The target is a DUF4376 domain-containing protein from Xanthobacter.

Target sequence: MKAYVGDELRDLTAEEVAQVEAGRTADLAAYVNQRRWELETGGIEVAGAPIRTDEQSQAKIQGAFQLAQQDPDVEIDWEAQPGQWVTLDAPTMIGIGLAAARHVQRCFSAARQVGGMVVAGELTTREQVDAAFAAALEG

Starting minibinder sequence: SEDERLKRLSAQLISLKAQIKALENQIAAMGNQKFHDEHPAGYARLKELQKQSAAVEAELAKHGIVVQ

Co-folded model of the target and the binder:
């Protein structure tokens, strides 16, 4: 492992290698958090329909889900995309709420797993982190 | 020369990493959603810097070179 120190390319000491590796681990941990958030908020499909999962949408889904659990006859007007309204019955809203909650949990579980691999030194690039998330979410 | 090219790439990677860290610190201070909503150009720049950093880092790694 070599680095430029000024104009000179030289071998790093063991202490310098440890510092480079620690810095890489910290940088990748920040990237794991970024990827988890991107995947969490990137939307899902429920029965072929796209459902937004940005933080505001998650809060609205939770509220509607709680209402549907308490009122089996409720009809919920939902703006699925800008200007695209649907009326959801209680069983459908419950299904959406469960799917969104499972998605968020899966994103955090994947982040825990991928973050552990980063700390263990098994992943050393952002590309490897992306592949590890993909693999973890398929499982 | 090859040494001049590798030295230039090392300096470039140091600069890219510093810019990425500055944006990551801003995200840590305000949160992902707020940063994305209030600074969409900053988020796009973060993604571009990460892409550029990966390319330069991969090239330097072929020569066993890292930055400190």
């Amino acid at each position: 492992m070599k680095a430029y120190v000024g104009d000179e390319l030289r071998d790093l000491t063991a202490e310098e290698v440890a510092q480079v590796e620690a810095g890489r681990t910290a940088d990748l941990a920040a990237y794991v958090n970024q990827r988890r958030w991107e995947l969490e908020t990137g939307g899902i499909e429920v029965a072929g329909a796209p459902i937004r999962t940005d933080e505001q949408s998650q809060a609205k889904i939770q509220g509607a889900f709680q209402l549907a659990q308490q009122d089996p006859d409720v009809e919920i007007d939902w703006e699925a995309q800008p200007g695209q309204w649907v009326t959801l019955d209680a069983p459908t809203m419950i299904g959406i709420g469960l799917a969104a909650a499972r998605h968020v949990q899966r994103c955090f579980s994947a982040a825990r797993q991928v973050g552990g691999m980063v700390v263990a030194g098994e992943l050393t690039t952002r590309e490897q982190v992306d592949a590890a998330f993909a693999a973890a979410l398929e499982g | 020369s090859e040494d001049e090219r590798l030295k230039r790439l090392s300096a470039q990677l140091i600069s890219l990493k510093a810019q990425i860290k500055a944006l990551e610190n801003q995200i840590a201070a305000m949160g992902n959603q707020k940063f994305h909503d209030e600074h969409p150009a900053g988020y796009a720049r973060l993604k571009e810097l990460q892409k550029q950093s990966a390319a330069v880092e991969a090239e330097l790694a072929k020569h066993g070179i890292v930055v400190q």

All structures and binding outcomes here are computed predictions, not experimental measurements.

The starting design is the first template, and the first edit is A54D, in helix 3 of the binder. The alanine only grazes target R126. Predicted binding after A54D is stronger. The aspartate lies against R126 and forms a salt bridge with it, so the gain probably comes from placing a negative charge within reach of the arginine. This variant becomes the template.

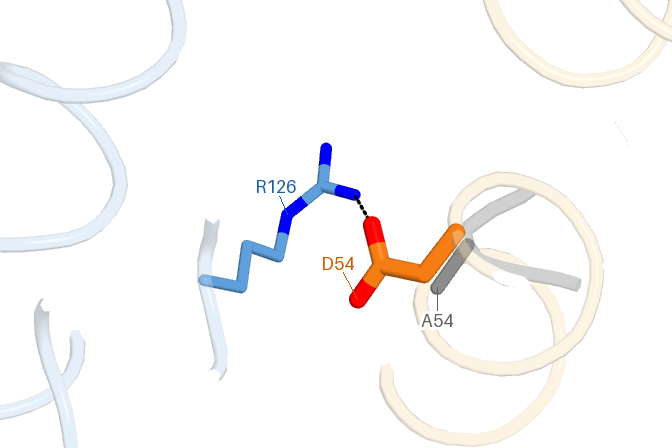
A54D beside target R126, with the old side chain in gray, the new one in orange and the target residue in blue. Here and below, any dashes link polar atoms that lie close in one sampled model; a bond that most other predictions lack is treated as absent in the text.

K7M replaces a helix 1 lysine that rests against target Y4 and D7. This variant is predicted to be as good a binder as the template. Methionine touches the same target residues, which suggests that a long, uncharged side chain can stand in for lysine here. The template keeps K7.

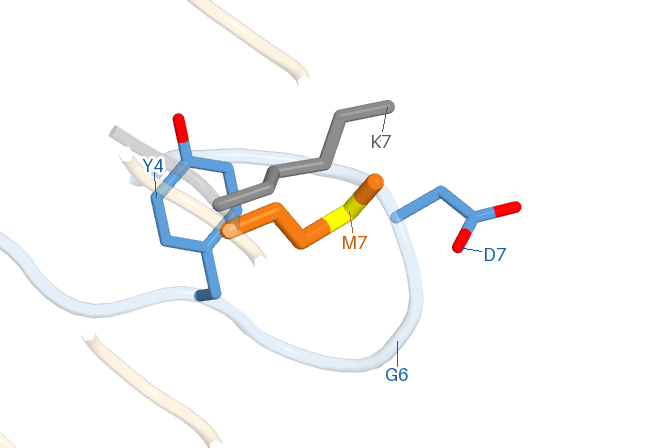
K7M, shown with target Y4, G6 and D7.

K7E reverses the charge of that same lysine next to target Y4 and D7. The binding outlook is strongly negative in the prediction. Glutamate still meets Y4 but loses contact with D7. Elsewhere, binder D3 loses a hydrogen bond to target Y4 and binder Q33 loses its bond to the backbone of target E55, while binder E24 gains contact with target A30. Since methionine is tolerated, repulsion from target D7 is a likelier cause than the missing positive charge. The edit is dropped.

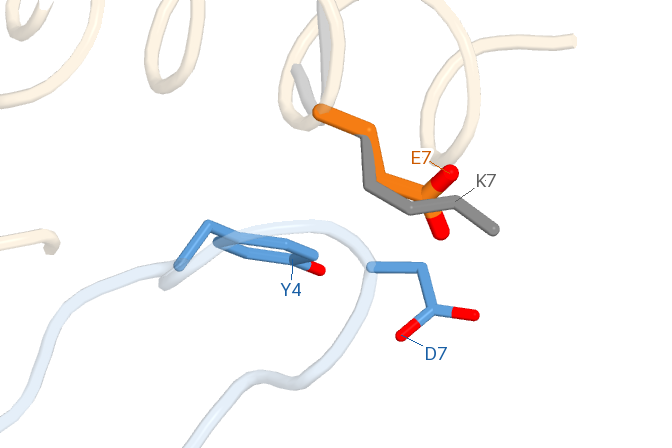
K7E near target Y4 and D7, with the old binder laid onto the new pose.

D3E lengthens an acidic side chain near the start of helix 1, where the aspartate hydrogen-bonds to target Y4 through both its backbone and its side chain. Modelled binding after D3E is about the same. The glutamate only brushes target Y4 and D7, so the aspartate's hydrogen bonds appear to be dispensable. The template is unchanged.

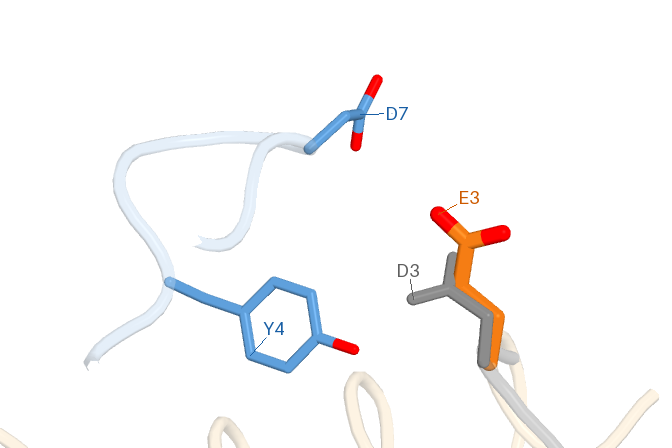
D3E, shown with target Y4 and D7.

D54E adds a methylene group to the binder aspartate that contacts target R126 and pairs with its charge. This variant is predicted to be a worse binder than the template. Yet glutamate keeps both the contact and the salt bridge, binder S53 gains a hydrogen bond to R126, and binder E24 meets target A30. These contacts do not explain the loss. One possibility is that the longer, more flexible side chain costs more to hold in place. The binder keeps D54.

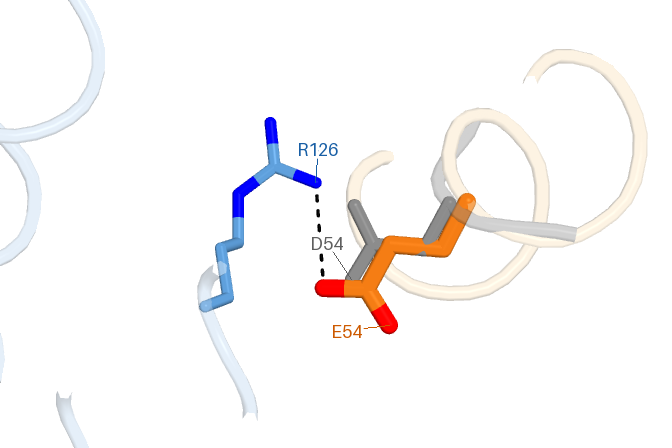
D54E beside target R126.

L46F puts an aromatic ring in helix 3, in place of a leucine that scarcely reaches target Q34. The predicted effect on binding is positive. Phenylalanine settles against Q34, and binder K47 now lies against target E38. The salt bridge from binder K17 to target D27 is lost, as is the contact of binder Y43 with target W37. The broad ring probably covers Q34 well enough to outweigh those losses. The template now carries A54D/L46F.

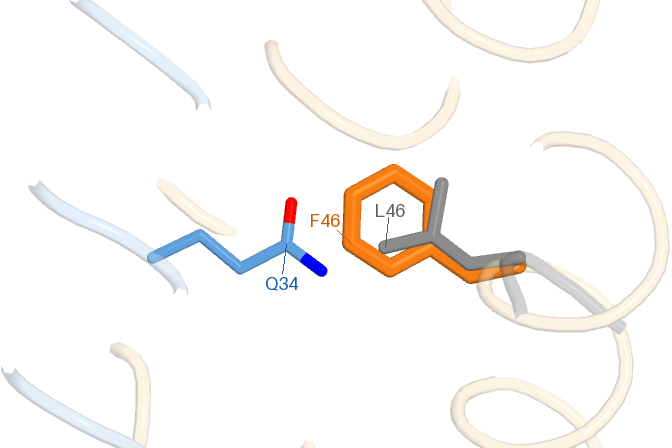
L46F beside target Q34.

N32F changes a helix 2 asparagine that sits against target W37. Predicted binding after N32F is essentially unchanged. The ring spreads over target N33, Q34 and W37, and binder Y43 regains its contact with W37. Touching more of the target is evidently not enough to improve a design, and the edit is not kept.

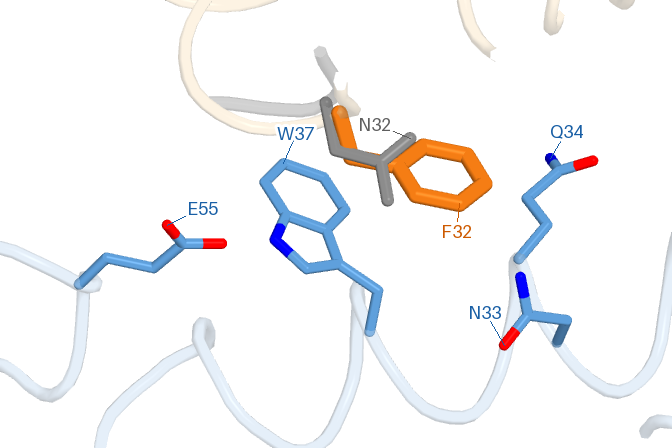
N32F among target N33, Q34, W37 and E55.

G64D adds a side chain in the binder's C-terminal loop, where the glycine makes a backbone-to-backbone hydrogen bond with target K2. The variant is expected to bind about as well as the template. Aspartate preserves that bond and adds a hydrogen bond to the backbone of target M1. A bond to the end of a chain may be worth little, since termini are often mobile and well hydrated. The template keeps G64.

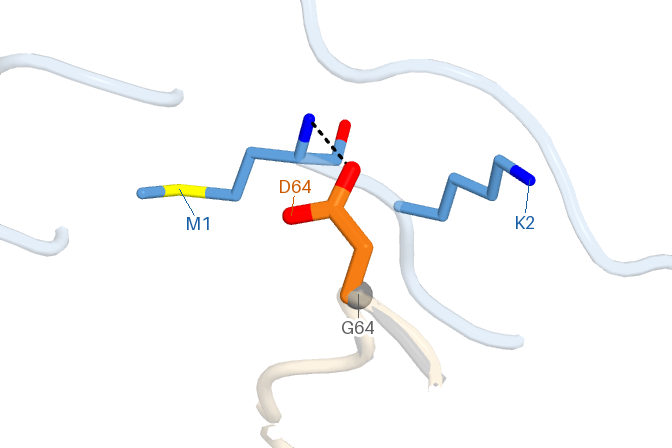
G64D, shown with target M1 and K2.

N32Y places a tyrosine where the binder's asparagine meets target W37. The computed binding outlook is neutral. Tyrosine contacts target Q34 as well as W37, but like phenylalanine it seems to offer no net advantage over the small amide. The template stays as it is.

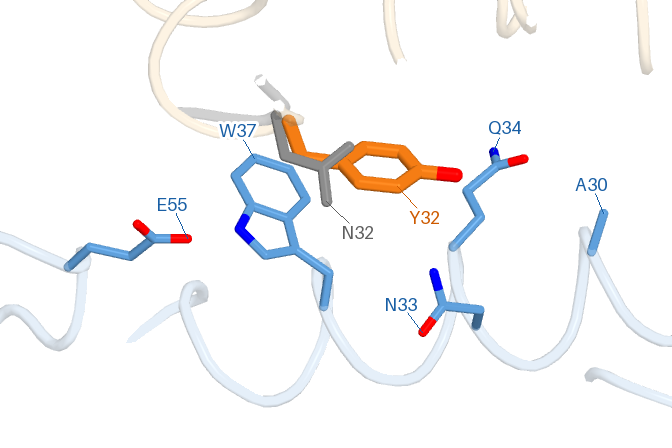
N32Y among target A30, N33, Q34, W37 and E55.

D3H replaces the helix 1 aspartate that hydrogen-bonds to target Y4. Binding after D3H is predicted to be about the same. Histidine retains the bonds, leans on Y4 and also bonds to the backbone of target D7. Neither the sparser contacts of D3E nor these richer ones shift the outcome, so position 3 probably contributes little. The edit is set aside.

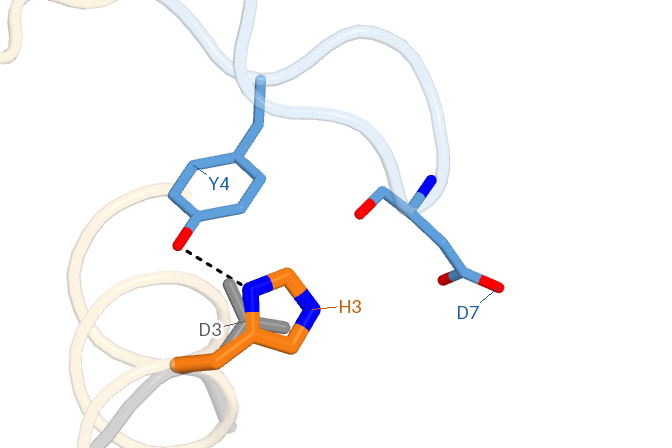
D3H, shown with target Y4 and D7.

Q50S shortens a helix 3 glutamine that lies against target Y31 and R126, hydrogen-bonds to target Q34, and bonds through its backbone to R126. This variant is predicted to be a far worse binder than the template. Serine retains only the packing against R126, and binder Y43 loses its hydrogen bond to target E38. New contacts do not make up for this: binder K17 pairs with target D27, while binder I27 touches target Q34 and binder N32 hydrogen-bonds to it. Glutamine's length and amide probably tie together target residues that serine cannot span. The template keeps Q50.

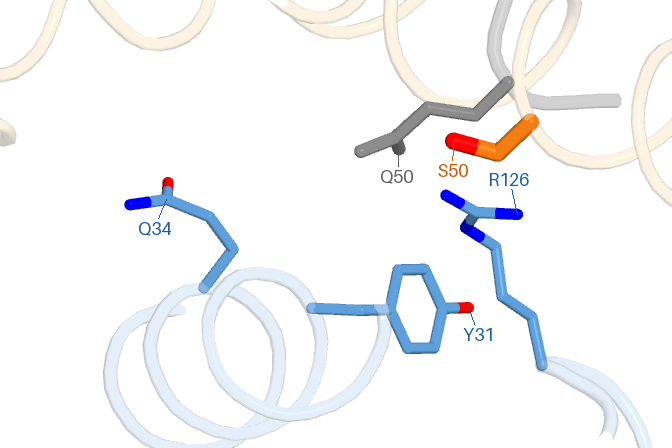
Q50S among target Y31, Q34 and R126.

G64L puts a bulky hydrophobic residue in place of the loop glycine whose backbone bonds to that of target K2. The modelled effect on binding is neutral. The backbone bond persists, and leucine adds no contact. With aspartate also tolerated, this position seems to work through its main chain. The edit is not carried forward.

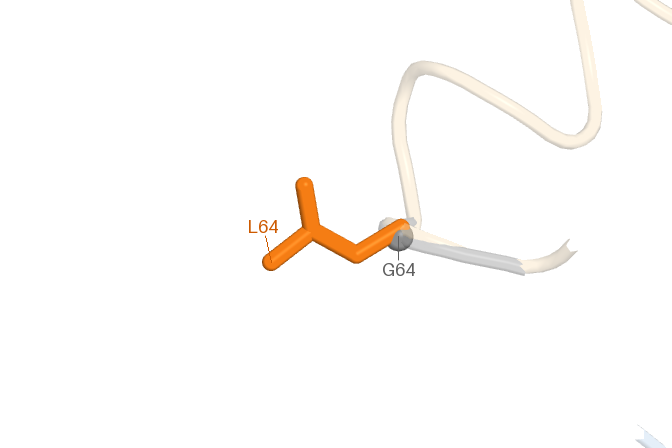
G64L, with no target residue close enough to be drawn.

K21M removes the charge from a helix 1 lysine that forms a salt bridge with target D27. Predicted binding after K21M is about the same. Methionine makes no lasting contact with the target, so the bridge appears to add little, as is common for ion pairs that compete with water. The template keeps K21.

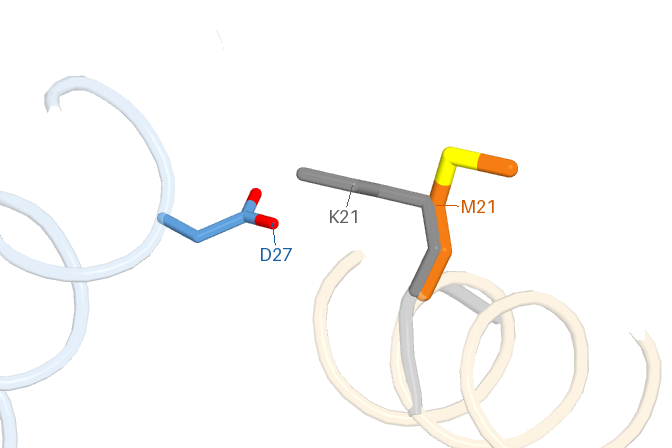
K21M near target D27.

N32P introduces proline into helix 2, at the asparagine touching target W37. The variant is computed to be as good a binder as the template. Proline also rests on W37, and binder Y43 returns to that tryptophan. Every residue tried at position 32 keeps the W37 contact, which may be all that is needed there. The template is unchanged.

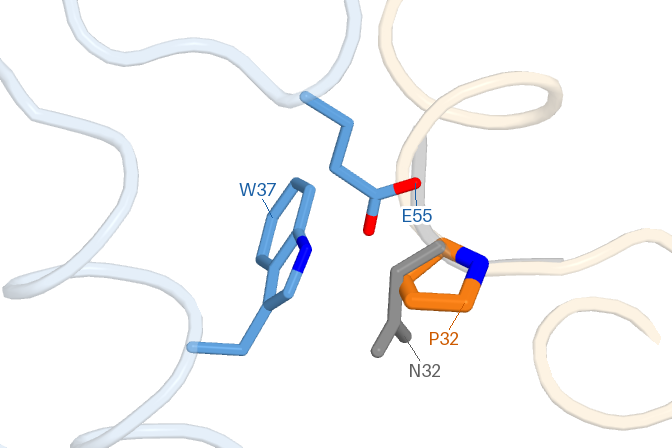
N32P, shown with target W37 and E55.

S10H enlarges a helix 1 serine that makes only glancing contact with target Y4. The predicted binding outlook is neutral. Histidine does lie against Y4, but binder L6, K7 and I65 already surround that tyrosine, perhaps leaving little to gain. The template keeps S10.

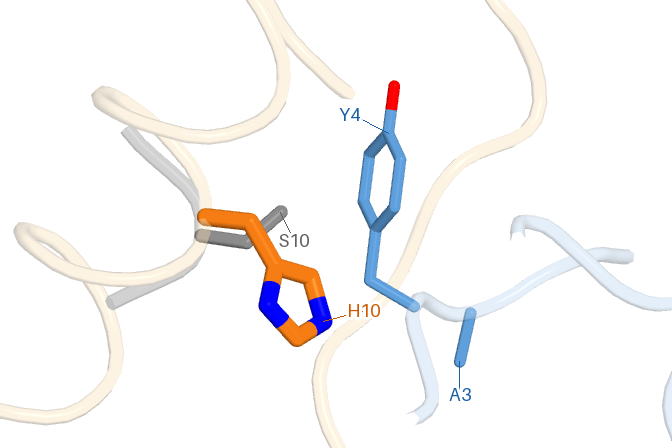
S10H, shown with target A3 and Y4.

K17R exchanges one positive residue for another in helix 1, where the template's lysine only just reaches target D27. Modelled binding after K17R is about the same. Arginine finds no stable partner on the target, and binder K21 loses its salt bridge to D27. As with K21M, this suggests that pairing with D27 matters little. The edit is dropped.

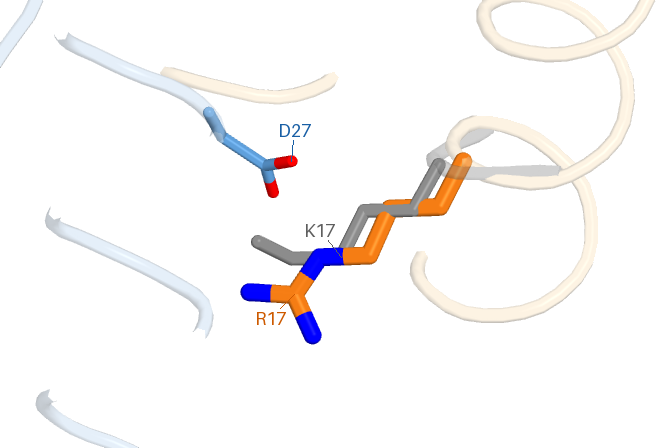
K17R near target D27.

V66E puts a charge in the binder's C-terminal loop, where valine contacts target M1 and V20 and shares a backbone hydrogen bond with target K2. The variant is predicted to bind as well as the template. Glutamate keeps all of these interactions, probably because its methylene groups supply the packing while its carboxylate can stay hydrated. The template keeps V66.

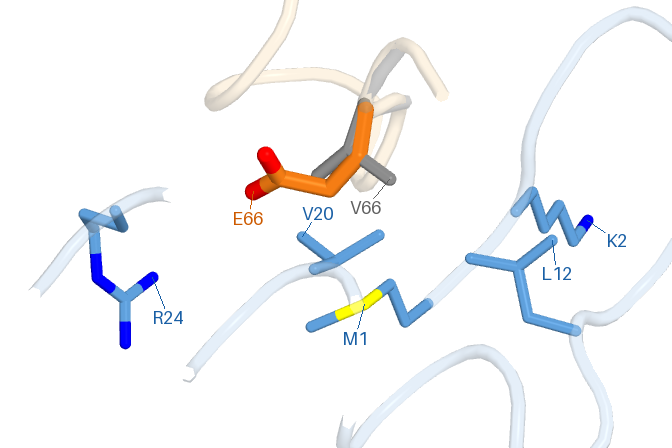
V66E among target M1, K2, L12, V20 and R24.

Q68L changes the binder's C-terminal glutamine, which sits against target A3 and L12 and hydrogen-bonds to target E16. The expected effect on binding is neutral. Leucine touches A3, L12 and E16 without the hydrogen bond, so hydrophobic contact may roughly offset the polar interaction it replaces. The edit is not kept.

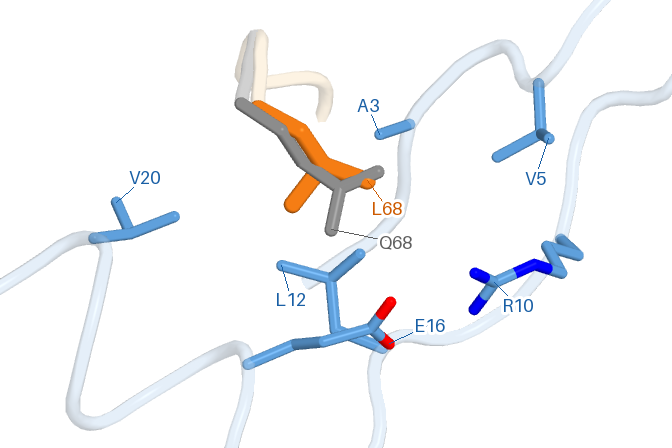
Q68L among target A3, V5, R10, L12, E16 and V20.

The best design overall is the A54D/L46F variant. It is predicted to bind far better than the starting design, and its interface is modelled with confidence.

Final minibinder sequence: SEDERLKRLSAQLISLKAQIKALENQIAAMGNQKFHDEHPAGYARFKELQKQSDAVEAELAKHGIVVQ

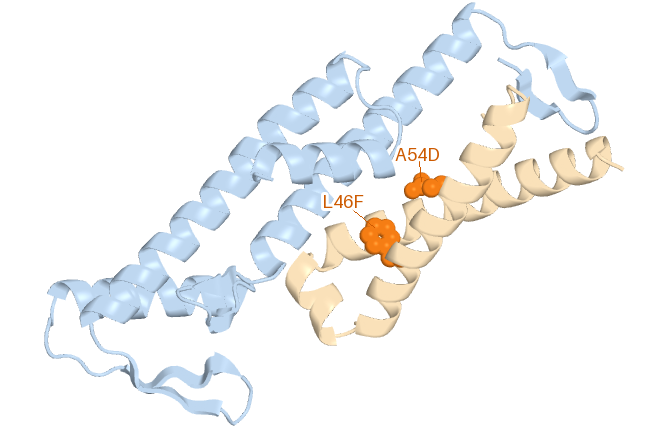
The whole final complex, with the target in pale blue, the binder in pale orange and the side chains changed by A54D/L46F as orange spheres.

The predictions favor a binder whose helix 3 fits closely against target Y31, Q34 and R126. At binder position 50 they favor glutamine, with the reach to touch that whole patch and an amide to bond with Q34. At position 46 they prefer phenylalanine's ring to leucine against Q34, and at position 54 they prefer the short, acidic aspartate to either alanine or glutamate beside R126. In helix 1, position 7 suits a long side chain, positive or neutral, against target Y4 and D7.

Binder Q33 and H36 against target W37, and binder Y43 and K47 against target E38, also belong to the modelled interface, but no variant tests their preferences. The substitutions tried at binder positions 3, 10, 17, 21, 32, 64, 66 and 68 make little difference, and the backbone pairing with target K2 survives the edits at 64 and 66. The changes to avoid, according to the predictions, are above all a negative charge at binder position 7 and a side chain as short as serine at position 50, and to a lesser degree a longer acid at position 54.